# Nanobody design against a nucleotidyltransferase domain-containing protein

Target, a nucleotidyltransferase domain-containing protein from the Terrabacteria group: MGPVLTPAIDALPDAMDRLIAAFDPIRIVMFGSHARGDARPDSDLDLLVVVPRMPDKRELAAAMLRSLRGIPANIEVIPTDPAEIARRGDMPGDVLRAALREGRTVYERSR

Starting nanobody, numbered sequentially along the chain: QVQLQESGGGLVQAGGSLRLSCAASGNISGIYQMGWYRQAPGKEREFVAAIYSTGFILYADSVKGRFTISRDNAKNTVYLQMNSLKPEDTAVYYCASNGRRYWGQGTQVTVSS

The predicted pose of the binder on its target:
């Protein structure tokens, strides 16, 4: 039986569980078409994942995608940390600014 | 360890309503999400609805407008109000928390035509 993609939004609970368990993020923000309300059934799920400290953005992004392996949905993840948000989070045209302004927080660590 | 206990299933005629409940107990401080899945005979378990500790609510397209999920934090209980039920809604309904990490035992919902 070949892979059957589910709507990406239906995979959000499983994706979040894996990301939280593996990376202990501060916050997860859903952005893009699903946050705007104009997503189609085949639209990607776009997640901004805020971690406490991010020494290597590219390696962390790859690790997050590996943790989501096997979920039958198109999920894009952008890791970030407070230092990057302070540098870029309010820059016009930056994906971080768009995600932080348009997005919907789906997880926030208490404390 | 989290324990989840469903209740409220039963037999109902098409067009009718049921309310499912799921009470969480045990080590509940780490729960950030509770929700419902369902499984019809011969089919895979599918997502129905979820509510997150941030207040974000999510529904599968097949139930939008008919089902409503809600939460009573004082009782650590989530509810699924199911209106305008169809025979296609017939399934075992499972409560789950933190995605697919913790499961209840399931409660049967049967919708007769």
């Amino acid at each position: 039986m070949g892979p059957v993609l589910t709507p990406a939004i239906d995979a959000l609970p499983d994706a979040m569980d894996r990301l939280i368990a593996a990376f202990d993020p501060i916050r997860i923000v859903m952005f893009g078409s699903h946050a705007r309300g104009d997503a189609r059934p085949d639209s990607d799920l776009d997640l901004l994942v805020v971690v406490p400290r991010m020494p290597d953005k590219r390696e962390l992004a790859a690790a997050m995608l590996r943790s989501l392996r096997g979920i039958p949905a198109n999920i894009e993840v952008i890791p970030t940390d407070p230092a990057e948000i302070a540098r870029r989070g309010d820059m016009p045209g930056d994906v971080l600014r768009a995600a932080l302004r348009e997005g919907r927080t789906v997880y926030e660590r208490s404390r | 360890q989290v324990q989840l206990q469903e209740s409220g299933g039963g037999l109902v005629q098409a067009g009718g309503s049921l309310r499912l409940s799921c009470a969480a107990s045990g080590n509940i401080s780490g729960i950030y999400q509770m929700g419902w899945y369902r499984q019809a005979p011969g089919k895979e378990r599918e997502f129905v609805a979820a509510i997150y500790s941030t207040g974000f609510i999510l529904y599968a397209d097949s139930v939008k407008g008919r089902f409503t999920i809600s939460r009573d934090n004082a009782k650590n209980t989530v509810y699924l109000q199911m209106n305008s039920l169809k025979p296609e809604d017939t399934a075992v309904y499972y409560c789950a928390s933190n995605g697919r990490r913790y499961w209840g035992q399931g409660t049967q919902v049967t919708v007769s035509s």

All structures and binding effects described here are computed predictions, not measurements, and they may be mistaken.

## The CDR2 and CDR3 loops

Thr54Asn, in the nanobody's CDR2, ranked worse than the starting design, which served as the first parent. The substitution exchanged a small, branched hydroxyl side chain for an amide. Neither sequence settled into a reliable position on the target, so no particular contact could explain the difference.

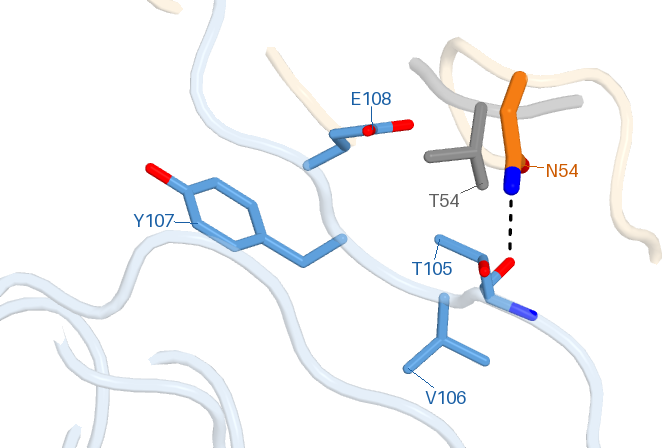
Thr54Asn near target Thr105, Val106, Tyr107 and Glu108, with the old side chain in gray, the new one in orange and target residues in blue. In every panel, a dashed line is a polar contact in that particular model; some don't hold up in repeat predictions, and the text doesn't count them.

With Asn98Arg in CDR3, computed binding went down. A short, neutral side chain became long and positively charged, but the placement of the nanobody remained uncertain and offered no structural explanation.

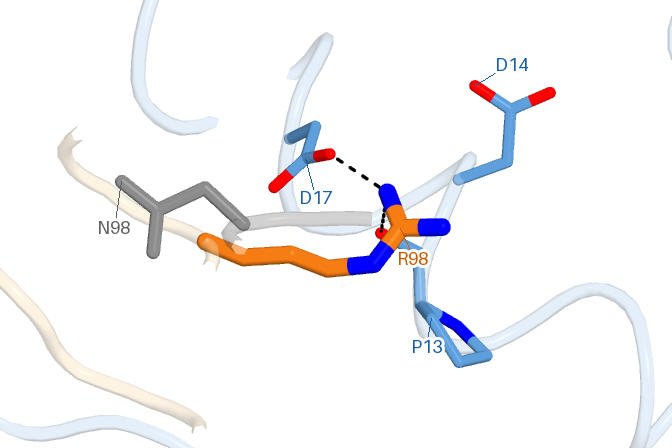
Asn98Arg with target Pro13, Asp14 and Asp17.

The CDR2 pair Tyr52Arg + Tyr59Phe also ranked below the parent. It replaced one aromatic ring with a charged group and removed the hydroxyl from another. There was still no dependable binding mode, and the effects of the two substitutions could not be separated.

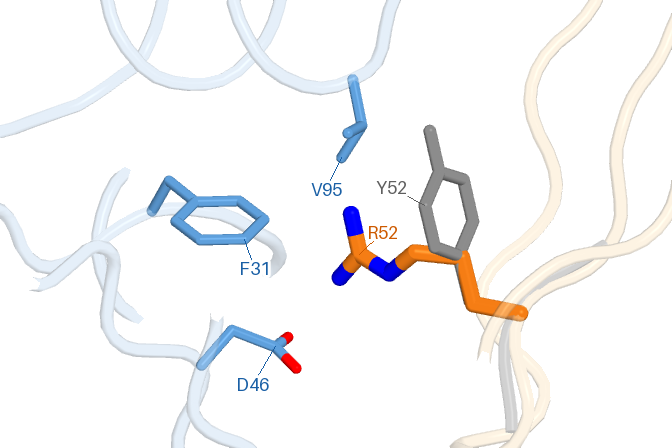
Tyr52Arg with target Phe31, Asp46 and Val95, the parent superposed on the variant's pose.

Gly99Pro + Arg100Met lowered computed binding. Together these substitutions would be expected to stiffen CDR3 and remove a positive charge, but the model was again too uncertain to show whether either change mattered. The starting design remained the parent.

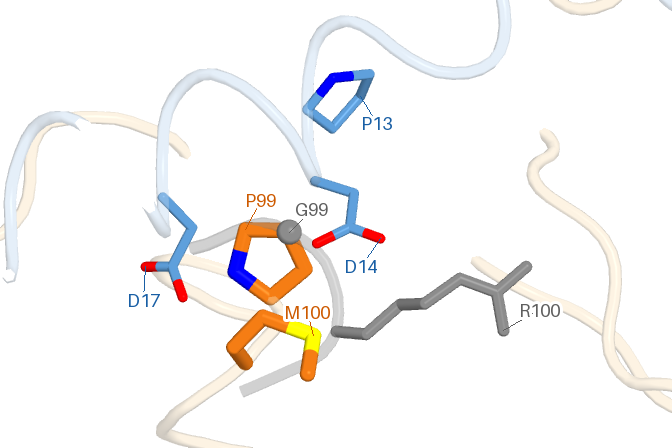
Gly99Pro + Arg100Met with target Pro13, Asp14 and Asp17.

With Tyr52Phe + Phe56Leu in CDR2, the modelled interface improved greatly, and this variant became the parent. The nanobody now had a well-defined position. Its Phe52 lay against Leu12, Pro13 and Met16 on a target helix, while its Leu56 met Arg104 and Val106 on a target strand.

The surface under Phe52 was nonpolar, so removing the tyrosine hydroxyl may have avoided the cost of burying a polar group without a partner. This variant alone could not divide the credit between the two substitutions.

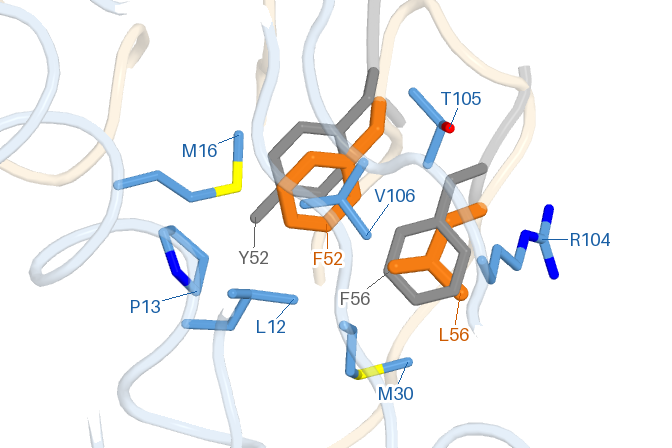
Tyr52Phe + Phe56Leu with target Leu12, Pro13, Met16, Met30, Arg104 and Val106.

Leu56Trp ranked worse than this new parent. Tryptophan kept leucine's contacts with target Arg104 and Val106 and also reached Leu12 and Met30, but the nanobody's Phe52 lost touch with target Pro13. The bulky double ring may have gained its own contacts at the expense of the neighboring fit.

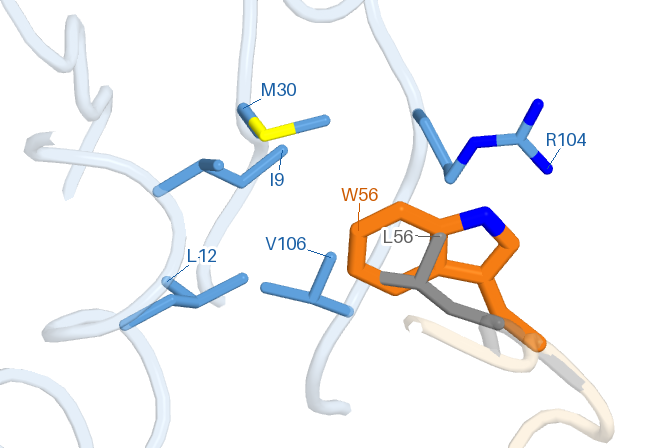
Leu56Trp with target Ile9, Leu12, Met30, Arg104 and Val106.

## CDR3 and CDR1 along the target helix

Computed binding fell with Arg100Pro in CDR3. Both the old arginine and the new proline rested against target Asp14, so the contacts did not account for the decline. Arginine formed no salt bridge there, although its charge may still have been useful near an acidic residue.

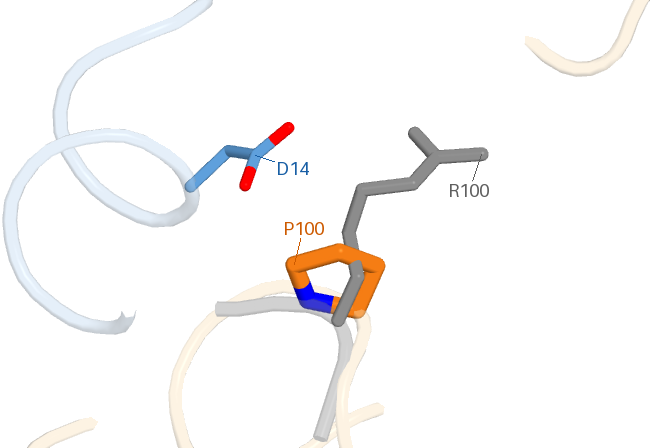
Arg100Pro beside target Asp14.

Arg100His, at the same position, ranked far worse. The parent's contact with target Asp14 gave way to a model in which the nanobody could not be placed reliably. Histidine is shorter than arginine and mostly uncharged at neutral pH. Both replacements were consistent with a preference for a long, positive side chain, but that did not explain why histidine fared worse than proline.

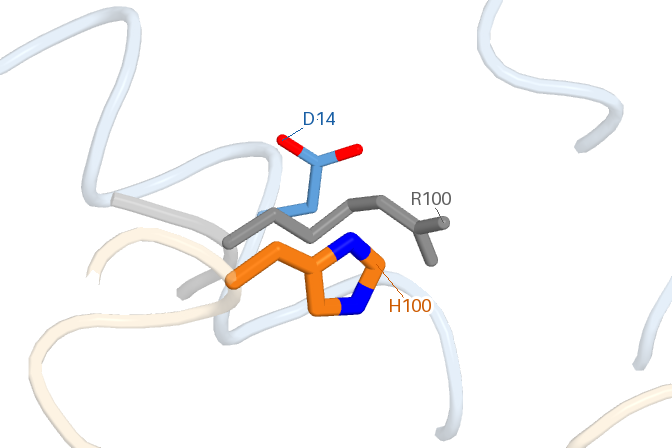
Arg100His beside target Asp14.

The modelled interface deteriorated sharply with Tyr32Leu + Asn98Leu, in CDR1 and CDR3 respectively. In the parent, Tyr32 lay against target Met16, Asp17, Ile20 and Tyr107 and hydrogen-bonded to Asp17, while Asn98 only grazed Pro13 and Asp17. The variant had no clear binding mode. Losing the ring at 32 or placing a nonpolar group near the aspartate could each have contributed, but the two were not tested separately.

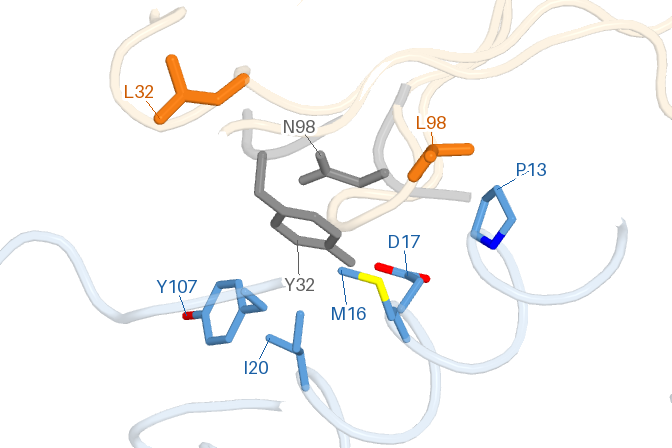
Tyr32Leu + Asn98Leu with target Pro13, Met16, Asp17, Ile20 and Tyr107, the variant superposed on the parent's pose.

## CDR2 between helix and strand

Leu58Ile in CDR2 raised computed binding and was carried forward. Leucine had touched target Ile9 and Leu12, and isoleucine kept both contacts while adding Pro13. The two side chains have the same size and similar hydrophobicity, so the gain probably came from shape. Isoleucine branches closer to the backbone, which may have suited this stretch of helix.

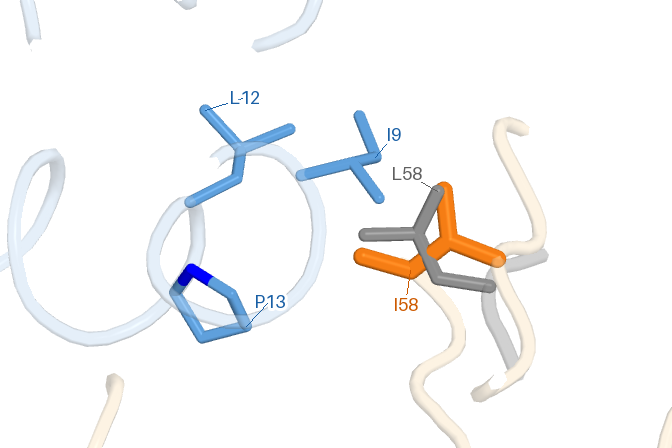
Leu58Ile with target Ile9, Leu12 and Pro13.

Thr54Ile + Tyr59Lys ranked worse than the Ile58 parent. Thr54 had lain along target Thr105, Val106 and Tyr107 and formed a hydrogen bond to the backbone of Thr105. Isoleucine preserved the packing but lost that bond. Position 59 only brushed target Asp10, as either tyrosine or lysine. The missing hydrogen bond was the more visible explanation, though a cost from Lys59 could not be excluded.

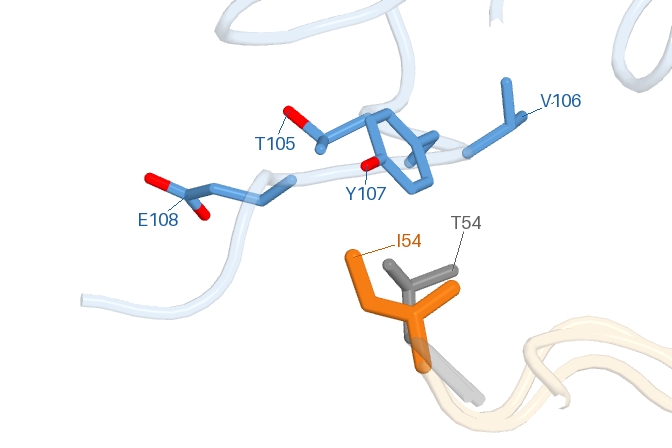
Thr54Ile with target Thr105, Val106, Tyr107 and Glu108.

Phe52Glu sent computed binding steeply down. Whereas phenylalanine had covered target Leu12, Pro13 and Met16, the nanobody now adopted a different pose, with Glu52 touching Ile26 and Pro82 and forming a salt bridge to Arg27. A carboxylate is costly to bury against nonpolar side chains, which probably disfavored the original site. The new salt bridge came with a much poorer result overall.

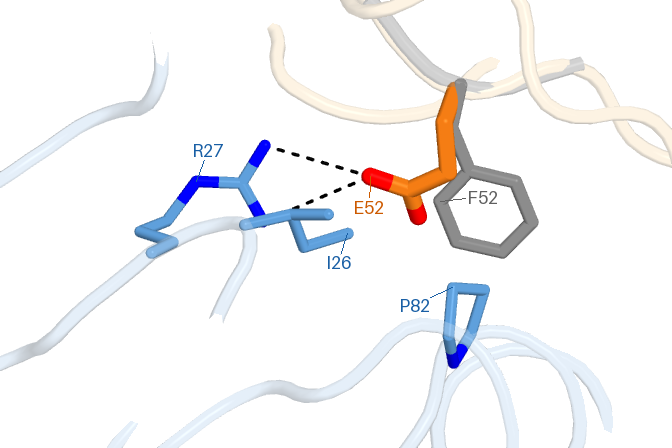
Phe52Glu with target Ile26, Arg27 and Pro82, the parent superposed on the variant's pose.

Leu56Arg ranked far below the parent. In this background leucine packed against target Val106, and with arginine the model no longer held a definite pose. The substitution would have brought a positive charge onto a nonpolar spot close to target Arg104, so both burial of the charge and repulsion were plausible causes.

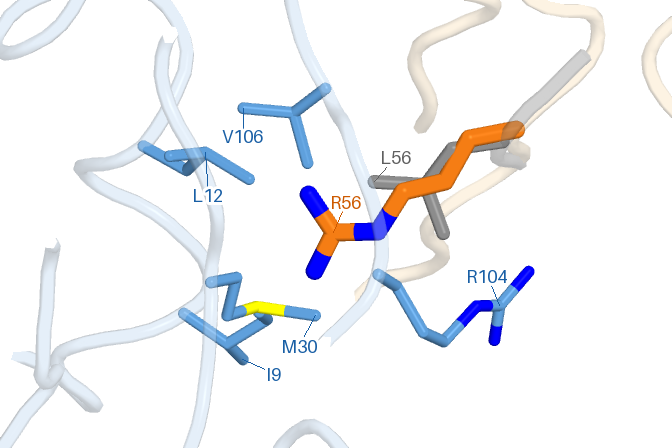
Leu56Arg with target Ile9, Leu12, Met30, Arg104 and Val106, the variant superposed on the parent's pose.

Leu56Phe, which restored the starting residue, left computed binding about the same, and the parent kept its leucine. The ring touched target Met30 and Arg104 in addition to Val106, without an evident benefit. Position 56 therefore seemed to accept a medium or single-ring hydrophobic side chain more readily than tryptophan or arginine. The result also suggested that Tyr52Phe had supplied most of the earlier paired gain, although this comparison was made with Ile58 present.

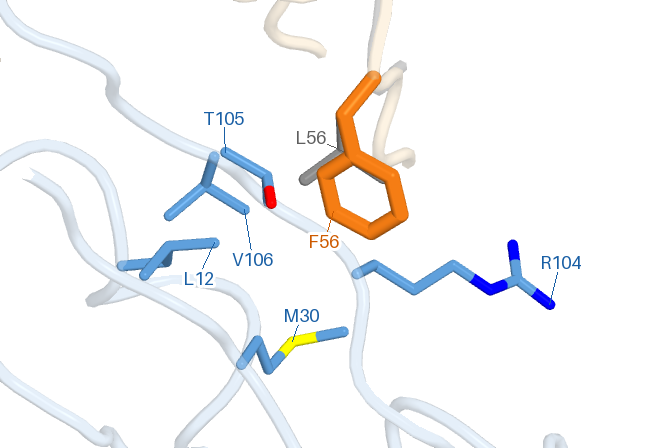
Leu56Phe with target Leu12, Met30, Arg104, Thr105 and Val106.

## Around target Met16 and Asp17

With Arg101Asn in CDR3, the modelled interface deteriorated severely. Arginine had packed against target Asp17 and formed a salt bridge with it, whereas asparagine offered only a hydrogen bond to the same residue. A short, neutral amide apparently could not replace the reach and charge of arginine, even though it kept the same partner.

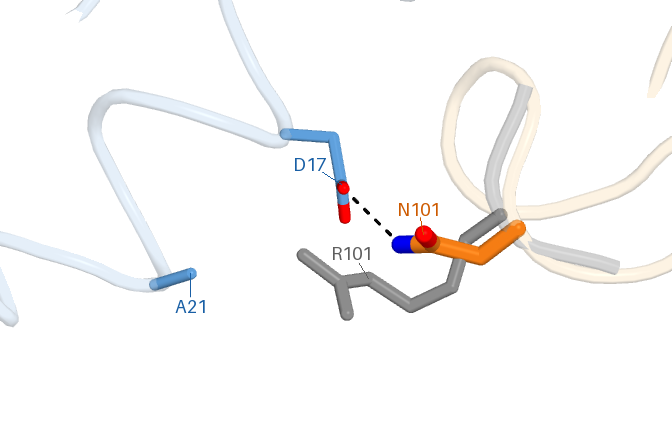
Arg101Asn with target Asp17 and Ala21.

Tyr32His in CDR1 ranked better and became the parent. Histidine retained tyrosine's packing against target Met16, Ile20 and Tyr107 but gave up its contact with Asp17, including hydrogen bonds to both the side chain and the backbone. Meanwhile, CDR2 engaged the target strand more fully: Phe52 reached Val106, Thr54 gained a hydrogen bond to the Val106 backbone, and Leu56 touched Arg104 again.

The smaller ring may have let the nanobody settle more favorably against the strand. Tyrosine's hydrogen bonds to Asp17 were evidently dispensable in the model, so their loss alone was unlikely to explain the earlier Tyr32Leu + Asn98Leu result.

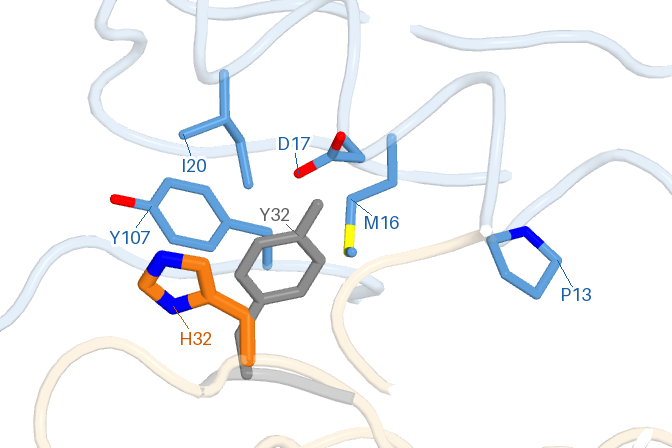
Tyr32His with target Pro13, Met16, Asp17, Ile20 and Tyr107.

Computed binding went down with Phe52Gln. Glutamine kept the contact with target Val106 but lost those with Leu12, Pro13 and Met16. The disturbance spread: the nanobody's His32 and Gln33 both left Met16, and Thr54 lost its bond to the Val106 backbone. His32 gained packing and a hydrogen bond with target Asp17, which did not compensate. As with glutamate, a polar side chain seemed a poor substitute for the ring, whose fit may also have positioned its neighbors.

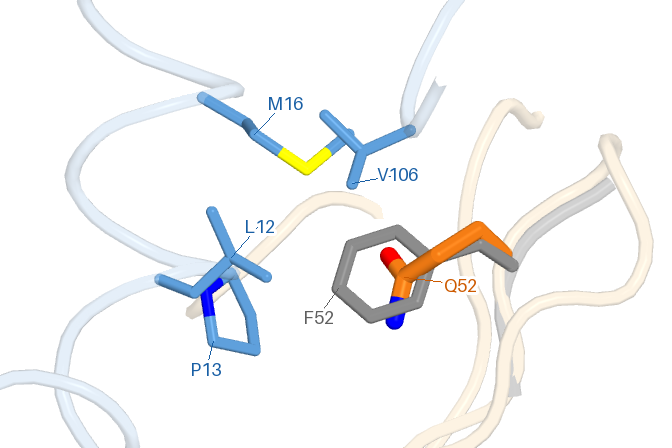
Phe52Gln with target Leu12, Pro13, Met16 and Val106.

Gly99Leu in CDR3 ranked much worse than the His32 parent. Glycine had made only glancing contact with target Pro13, Asp14 and Asp17, and the leucine variant could not be positioned with confidence. There may have been too little room for a side chain so near the helix, or the loop may have needed a backbone shape that glycine adopts more easily.

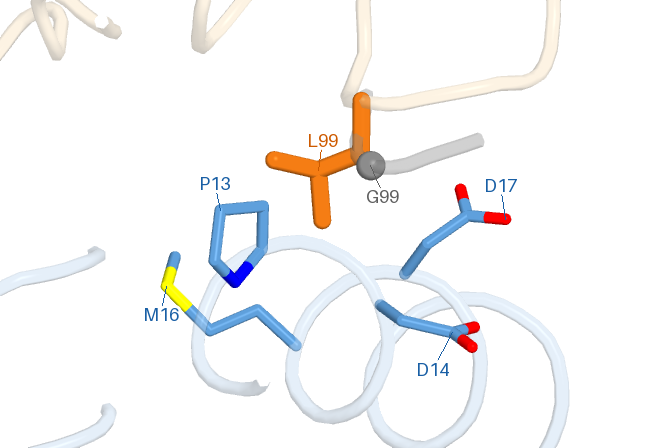
Gly99Leu with target Pro13, Asp14, Met16 and Asp17.

## The complex and the target's preferences

The best design carried Tyr32His + Tyr52Phe + Phe56Leu + Leu58Ile. It ranked far better than the start and had a confidently predicted interface.

Final nanobody: QVQLQESGGGLVQAGGSLRLSCAASGNISGIHQMGWYRQAPGKEREFVAAIFSTGLIIYADSVKGRFTISRDNAKNTVYLQMNSLKPEDTAVYYCASNGRRYWGQGTQVTVSS

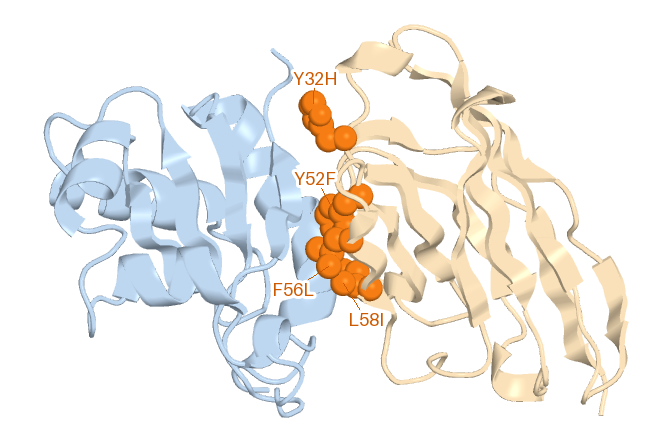
The final complex, with the target in pale blue, the nanobody in pale orange and the side chains that differ from the start as orange spheres.

The predictions favored a binder that covered the nonpolar surface shared by the target's helix and adjacent strands. At its center, the nanobody's Phe52 contacted target Leu12, Pro13, Met16 and Val106, and neither glutamate nor glutamine could stand in for it. Isoleucine was preferred to leucine at 58, against target Ile9, Leu12 and Pro13. Position 56 suited leucine or phenylalanine near target Met30, Arg104 and Val106, while tryptophan and arginine were disfavored.

Around this core, the models favored a compact histidine ring at 32, against target Met16, Ile20 and Tyr107. They also supported keeping Thr54, which hydrogen-bonded to the backbone of target Thr105 and Val106, although its replacements were tested only in a pair or without a reliable pose. The nanobody's Gln33 touched Pro13 and Met16, and its framework residue Phe47 touched Asp10, but neither was varied.

On the acidic part of the helix, the predictions favored Arg101 for its salt bridge to target Asp17 and Arg100 beside target Asp14. Asn98 also lay against Asp17, and Gly99 was best left without a side chain. The changes to avoid were polar or charged groups on the nonpolar core, excess bulk at 56 or 99, and removal of either of these CDR3 arginines.